A methionine lies beside a run of leucines on the surface of bacterial RuvC, forming an oily patch with charged residues nearby. RuvC, the crossover junction endodeoxyribonuclease that cuts Holliday junctions in DNA, is the target here for a helical minibinder of 75 residues.

Target sequence: MRVLGIDPGSVTTGYGLVELRGDTLHAVTFGAITTQAGLPFAQRLLRIHQELRTLLTRARPDCAAVEAVFFARNVQSALRLGQARGVALLALAEEKVEIHEYSALEVKQAVTSYGHAAKGQVQEMVRLLLGLAEAPSPVDAADALAVAICHHHAARLKARLRER

Starting binder: ESLEEIFRRYERMSSAERREFLKALIRAFERAARRHPRKRKLYEELVEFIRPDEGAPDAVGNILYTLMARVLEAQ

In silico complex, binder last:
């Protein structure tokens, strides 16, 4: 099962494709879509959409996991983030990719613990969970990978509950 | 016993039983770290992840499964 994690943003949109092979999670590809800050905002949204459509055509995930975002520093930032998120959801719907949403808390709980054992940031836990030599960068890509891991963990738990 | 069976039992444990299981697992990893120099860093990272989270066993269960699967694949 291949899950595409997406961390939407108006400047930088993170993505991470995670495949379950047997019992082991593998990072297939990850990165970020960055738009030019000097472009009109509509053109930045177009760039995000075009890049995501290209990614979806090549990666062909079984589903996508998107963080349910909320909180922005101000109204303008919230609106722009919502627009970028809407463009990502549109690209997924156009490619008929099933969408799963997770809260920030659900994502954090899926890749880190409540304790203080690993003061490790999300990036270091994503590295460990996916067996990468280095923490994934940029941080937006690491966050997108974490969303994909979150879905894999949730899907595993759900399958076990059905077996009861 | 398979990894799936181990973590299925873990899901049925009480919080107290899970804490005792995690303590036993930490001791096993500490012993393995001494016996397996090539994997010492991995075992030490697992111990440091588990040790203070003995009180939050539900989230730890899925994370432990994923980490243990990676360890076993590396065999």
């Amino acid at each position: 099962m291949r899950v595409l994690g997406i961390d939407p943003g108006s400047v930088t949109t993170g993505y991470g494709l995670v495949e379950l092979r047997g019992d082991t999670l593998h990072a297939v590809t990850f990165g970020a879509i960055t738009t030019q800050a000097g472009l009109p905002f509509a053109q930045r949204l177009l760039r995000i959409h075009q890049e995501l459509r290209t990614l979806l055509t090549r990666a062909r995930p079984d589903c996508a996991a998107v963080e349910a975002v909320f909180f922005a520093r101000n109204v303008q930032s919230a609106l722009r983030l919502g627009q970028a998120r809407g463009v990502a959801l549109l690209a997924l719907a156009e490619e008929k990719v099933e969408i799963h949403e997770y809260s920030a808390l659900e994502v954090k709980q899926a890749v880190t613990s409540y304790g203080h054992a690993a003061k490790g940031q999300v990036q270091e836990m994503v590295r460990l969970l996916l067996g990468l030599a280095e923490a994934p960068s940029p941080v937006d890509a690491a966050d997108a990978l974490a969303v994909a891991i979150c879905h894999h963990h949730a899907a595993r738990l759900k399958a076990r509950l059905r077996e009861r | 016993e398979s990894l799936e069976e181990i973590f299925r039992r873990y899901e049925r444990m009480s919080s107290a039983e899970r804490r005792e299981f995690l303590k036993a697992l930490i001791r096993a990893f500490e012993r393995a770290a001494r016996r397996h120099p090539r994997k010492r860093k991995l075992y030490e990272e697992l111990v440091e992840f588990i040790r203070p989270d003995e009180g939050a066993p539900d989230a730890v269960g899925n994370i432990l499964y994923t980490l243990m699967a990676r360890v076993l694949e590396a065999q």

Every structure and outcome below is a prediction, and none has been checked by experiment.

In the starting model, binder helix 4 sets I63, T66 and L67 against a largely nonpolar target surface. Helix 3 places F49 on the target's methionine, M125, and helix 1 forms salt bridges with target R160 and E163. All substitutions are in the binder, and each mutant is built from and compared with the running best, initially the starting design.

What does A to M at position 59, in helix 4, do?

Result: Computed binding stays about level. A59 only grazes target Q109, and the longer methionine finds no lasting partner, so its extra nonpolar surface seems to go unused. The alanine stays.

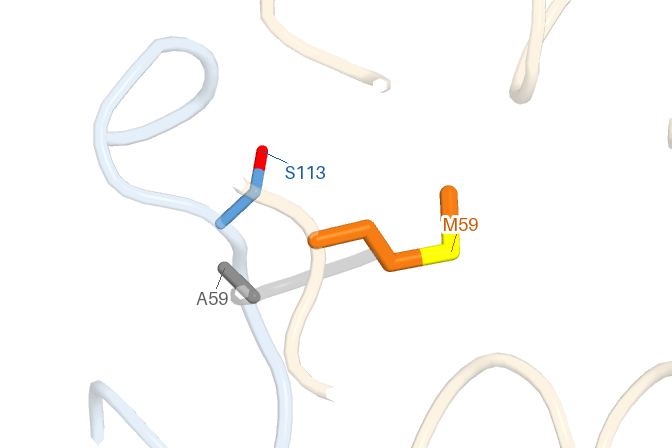
A to M at position 59 near target S113, with the old side chain gray, the new one orange and the target blue. These views use one predicted model apiece and draw its polar contacts as dashes; some don't hold up in repeat predictions, and the text doesn't count them.

What follows from combining E to D at position 11, E to Q at position 45 and I to P at position 63?

Result: Computed binding goes down sharply, and the mutant is dropped. Beforehand, E11 and E45 form salt bridges with target R160 and R127, while I63 rests on target A110, V111 and T112. The mutant cannot be placed reliably, so its contacts are unknown. Proline lacks the backbone NH that a helix needs, making it a likely culprit in helix 4, but the three effects are not separated.

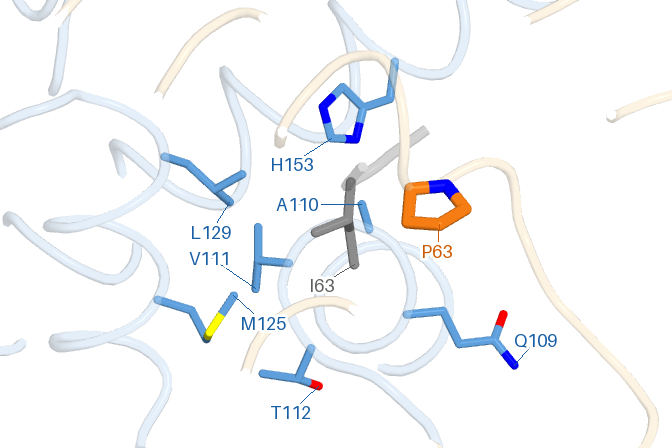
I to P at position 63, overlaid on the earlier pose near target A110, V111 and T112.

How does the design respond to E to A at position 73, near the end of helix 4?

Result: There is little change in computed binding, and E73 is retained. The glutamate lies against target T24, which alanine hardly reaches. That contact appears to contribute little.

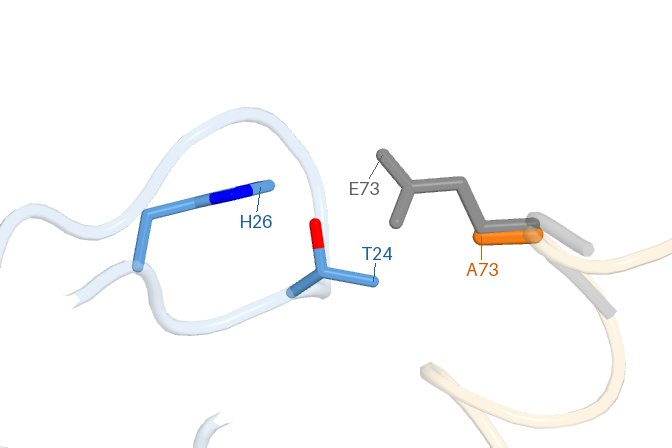
E to A at position 73, with target T24 and H26.

What about A to Y at position 69, one turn back along that helix?

Result: Computed binding goes far down, so A69 remains. Its methyl group sits against target D23, whereas the tyrosine mutant has no dependable placement. The helix probably runs too close to the target here to admit an aromatic ring.

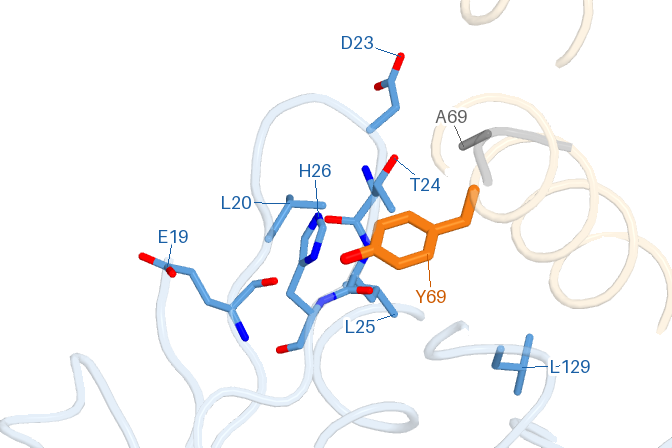
A to Y at position 69, overlaid on the earlier pose near target D23, T24 and L25.

What happens with L to A at position 42, P to V at position 52 and L to K at position 67?

Result: Together they send computed binding steeply down, and none is kept. In helix 3, L42 originally brushes target L128 and P52 leans on target H116. In helix 4, L67 nestles against target L128 and L129. No trustworthy complex emerges for the mutant. Burying a charged lysine among leucines is a plausible cost, though the other substitutions may share the blame.

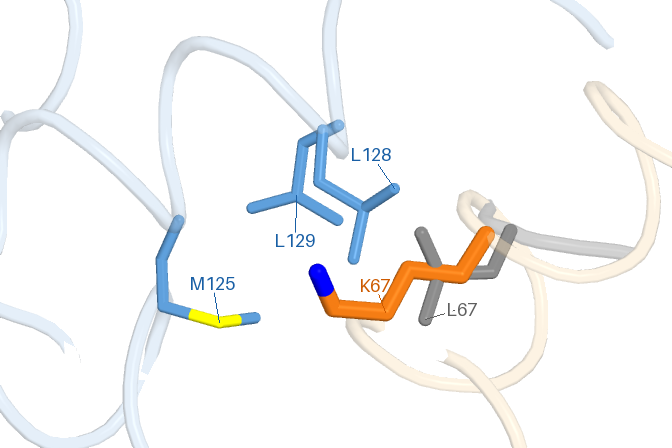
L to K at position 67, overlaid on the earlier pose near target M125, L128 and L129.

What is the effect of D to E at position 53, in helix 3?

Result: Computed binding holds roughly steady, and the running best is unchanged. D53 has no persistent target contact, while the longer glutamate reaches target S113 and hydrogen bonds to it. An added hydrogen bond need not pay, perhaps because both partners must give up bonds to water.

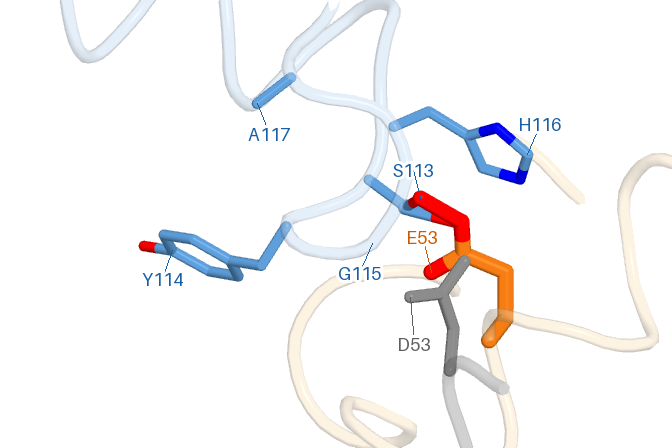
D to E at position 53, with target S113 through A117.

How does N to T at position 62, in helix 4, fare?

Result: Computed binding goes down, and N62 stays. The asparagine lies against target H153, but the mutant's position on the target is uncertain. Threonine branches close to the backbone, which may suit both the helix and this contact less well.

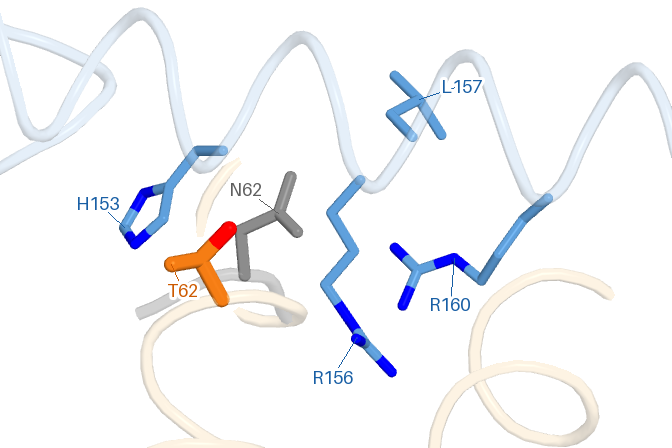
N to T at position 62, overlaid on the earlier pose near target H153, R156 and R160.

What does D to N at position 53 do?

Result: Computed binding goes up, and this mutant becomes the running best. Where aspartate has no lasting contact, asparagine lightly touches target S113, and binder A59 now settles against target Y114. Since glutamate makes little difference here, removing the negative charge may matter more than reaching S113.

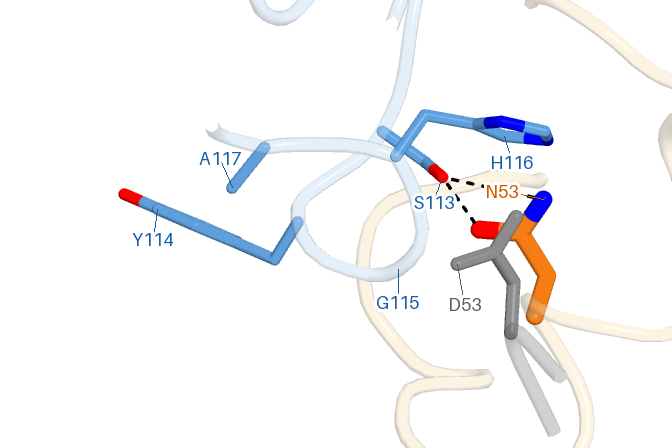
D to N at position 53, with target S113 through A117.

What comes of L to S at position 3, F to I at position 7 and R to M at position 70?

Result: Computed binding goes down a long way, and all three are discarded. In helix 1 of the running best, L3 touches target D23 and F7 has no steady partner. In helix 4, R70 hydrogen bonds to the backbone of target L25 and L130 and lies along L129 through G131. Methionine cannot donate those bonds, which may explain the loss, but the mutant has no reliable pose and no substitution is isolated.

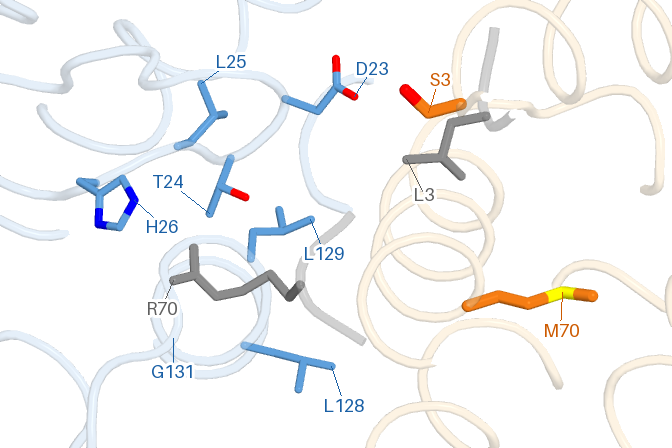
R to M at position 70 and L to S at position 3, overlaid on the earlier pose near target D23, L25 and G131.

What happens with E to D at position 11, in helix 1, on its own?

Result: Computed binding goes up, so D11 joins N53 in the running best. E11 has by now lost its starting salt bridge to target R160, and aspartate restores it, although a hydrogen bond from binder N62 to target R156 disappears. The shorter acid may hold its charge in a better place. It now also seems an unlikely cause of the proline mutant's decline.

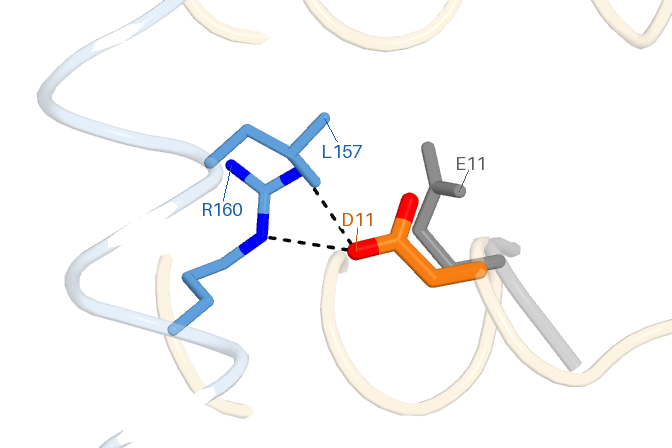
E to D at position 11, with target L157 and R160.

How do F to Q at position 7, N to D at position 62 and Y to F at position 65 act together?

Result: They take computed binding down and are not carried forward. F7 now rests on target R160, and glutamine keeps that contact while hydrogen bonding to R156 and R160. D62 stays against target H153, trading hydrogen bonds with H153 and R156 for a salt bridge to R160. In helix 4, however, Y65 hydrogen bonds to target D23 and lies against D23, R156 and R160, and phenylalanine holds none of these contacts. Binder E4 also leaves R160. The losses apparently outweigh the new polar contacts.

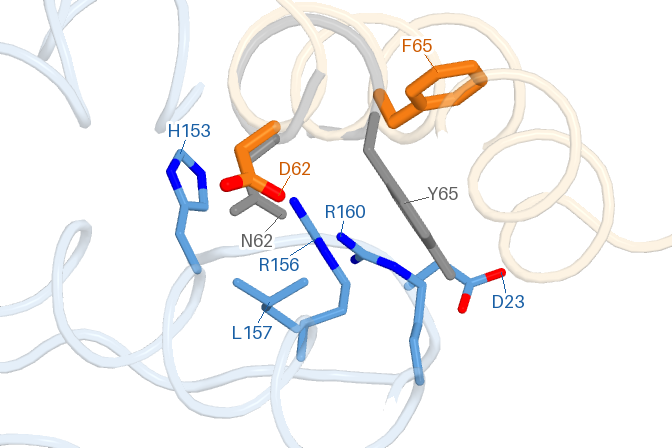
N to D at position 62 and Y to F at position 65, with target D23, H153, R156 and R160.

What about L to V at position 46, E to G at position 48 and A to L at position 56?

Result: Computed binding goes up, and all three enter the running best. Positions 46 and 48, in helix 3, have no steady target contact before or after. In the loop, A56 lies against target Y114, which leucine merely skims. Elsewhere, binder I63 gains contact with target S113, and binder F49 loses contact with target H116. The binder may sit a little differently, but the contacts do not clearly explain the gain.

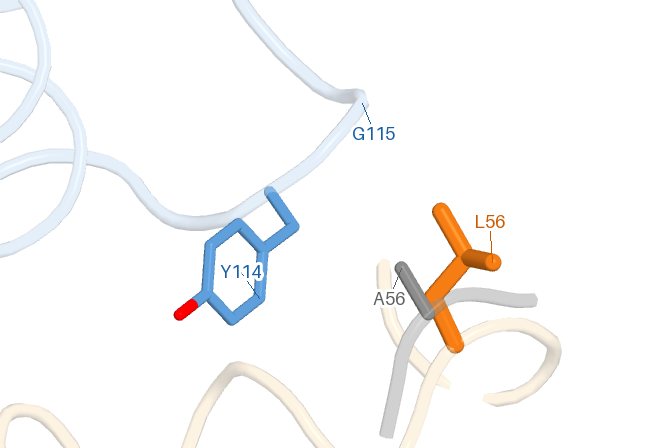
A to L at position 56, with target Y114 and G115.

How does F to E at position 7, in helix 1, turn out?

Result: Computed binding goes down, and F7 is kept. Glutamate still touches target R160 and adds a salt bridge to R156, yet binder E4 and R8 both lose their packing against R160. Binder R12 also moves away from the like charge of target R164. The aromatic ring may help seat helix 1 as a whole, a role worth more than the added charge pair.

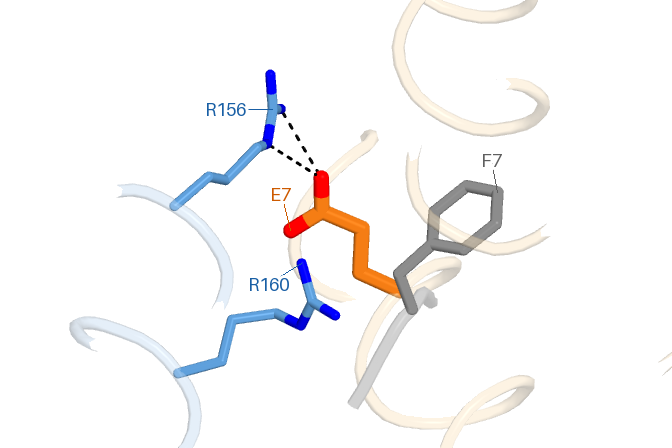
F to E at position 7, with target R156 and R160.

What is the effect of E to A at position 20, in helix 2?

Result: Computed binding hardly moves, and E20 stays. Neither side chain makes steady contact with the target. Binder R12 again parts from target R164, with no evident benefit.

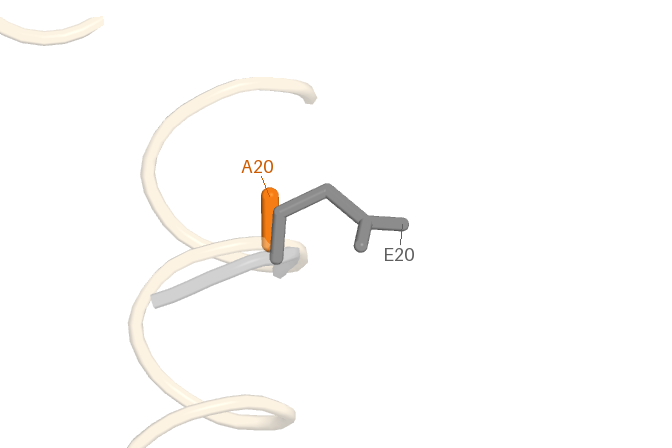
E to A at position 20, with no target residue near enough to draw.

What follows from A to Q at position 59, Y to F at position 65 and E to A at position 73?

Result: Computed binding goes down heavily, leaving the running best as it is. A59 grazes target S113, whereas glutamine rests on target Q109, and A73 nearly loses touch with target T24. F65 again gives up the tyrosine's contacts with target D23, R156 and R160. Binder R8 and I63 also lose their packing on target R160 and S113, respectively. Alanine at position 73 was tolerated alone, and both mutants containing F65 decline, so suspicion falls on the missing hydroxyl, although its removal is not tested separately.

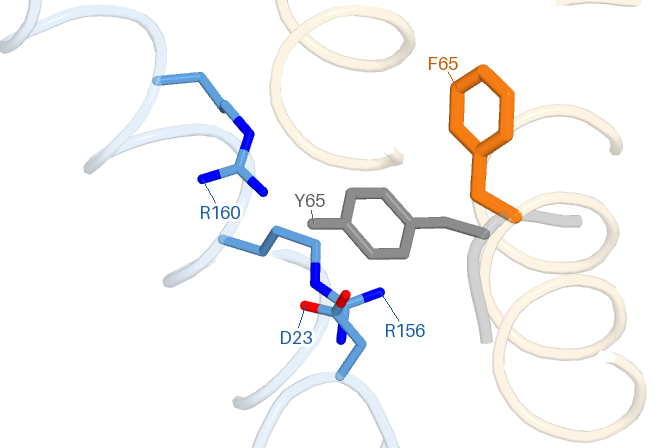
Y to F at position 65, with target D23, R156 and R160.

What does F to L at position 49, in helix 3, do?

Result: It drives computed binding far down, and F49 remains. Both side chains touch target M125, and leucine even adds target L128, while binder I63 loses target S113. These contacts hardly account for so large a fall. A broad aromatic face may fit the methionine and its sulfur better than leucine does.

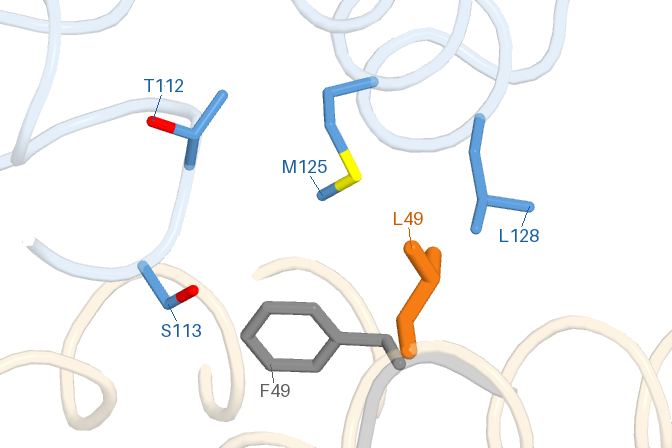
F to L at position 49, with target S113, M125 and L128.

How does N to D at position 62 fare by itself?

Result: Computed binding is essentially unchanged, so N62 is retained. Aspartate preserves the contact with target H153 and adds a backbone hydrogen bond to R156 and a salt bridge to R160, but binder F7 loses its packing on R160. Gain and loss may cancel. Aspartate shares asparagine's shape, which could explain why it is tolerated and threonine is not. This also points to positions 7 and 65 in the earlier triple mutant containing D62, though the background has since changed.

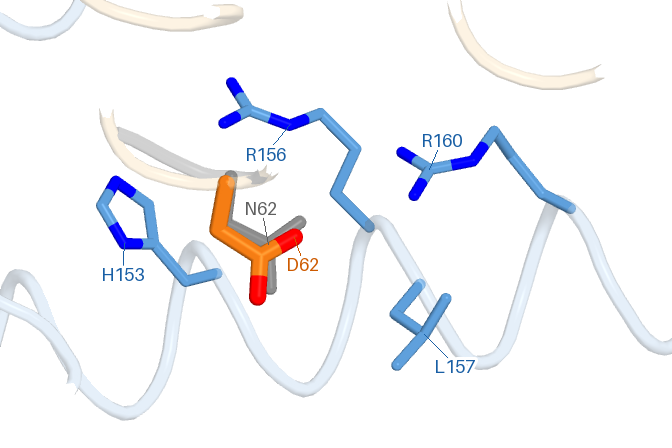
N to D at position 62, with target H153, R156 and R160.

The best design overall carries E to D at position 11, L to V at position 46, E to G at position 48, D to N at position 53 and A to L at position 56. Its computed binding is far above that of the start, and its interface is predicted with confidence.

Final binder: ESLEEIFRRYDRMSSAERREFLKALIRAFERAARRHPRKRKLYEEVVGFIRPNEGLPDAVGNILYTLMARVLEAQ

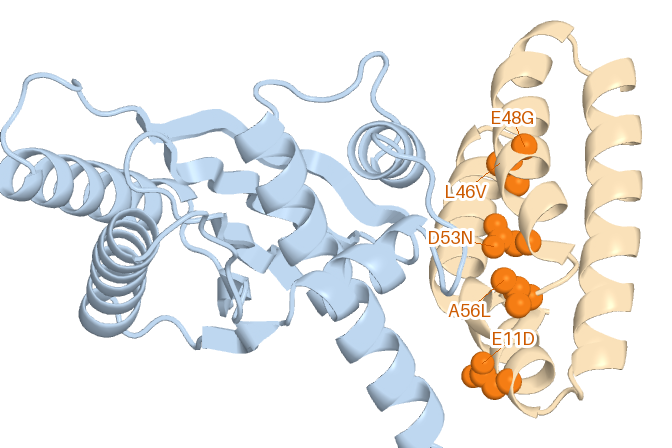
The whole final complex, with the target pale blue, the binder pale orange and the side chains that differ from the start as orange spheres.

Against this target, the predictions favor a nonpolar center: binder I63 on target A110 through S113, binder T66 and L67 on the target's leucines, and an aromatic F49 on target M125. Around it they favor side chains that both pack and hydrogen bond, with Y65 reaching target D23 and R70 reaching the backbone of target L25 and L130. Of these residues, only F49 is tested alone, and the case for the others rests on contacts or combined substitutions.

The predictions also favor a small residue at binder position 69, asparagine or aspartate at 62, and a neutral asparagine at 53, which hydrogen bonds to target S113 in the final model. Target R160 is best met by a ring at binder position 7 and a short acid at 11. Binder positions 20 and 73 tolerate alanine. The models argue against bulk at 69, leucine at 49, threonine at 62 and glutamate at 7, and less directly against proline in helix 4, charge among the leucines and loss of the Y65 hydroxyl. They give no reward for a new salt bridge that costs existing packing on target R160.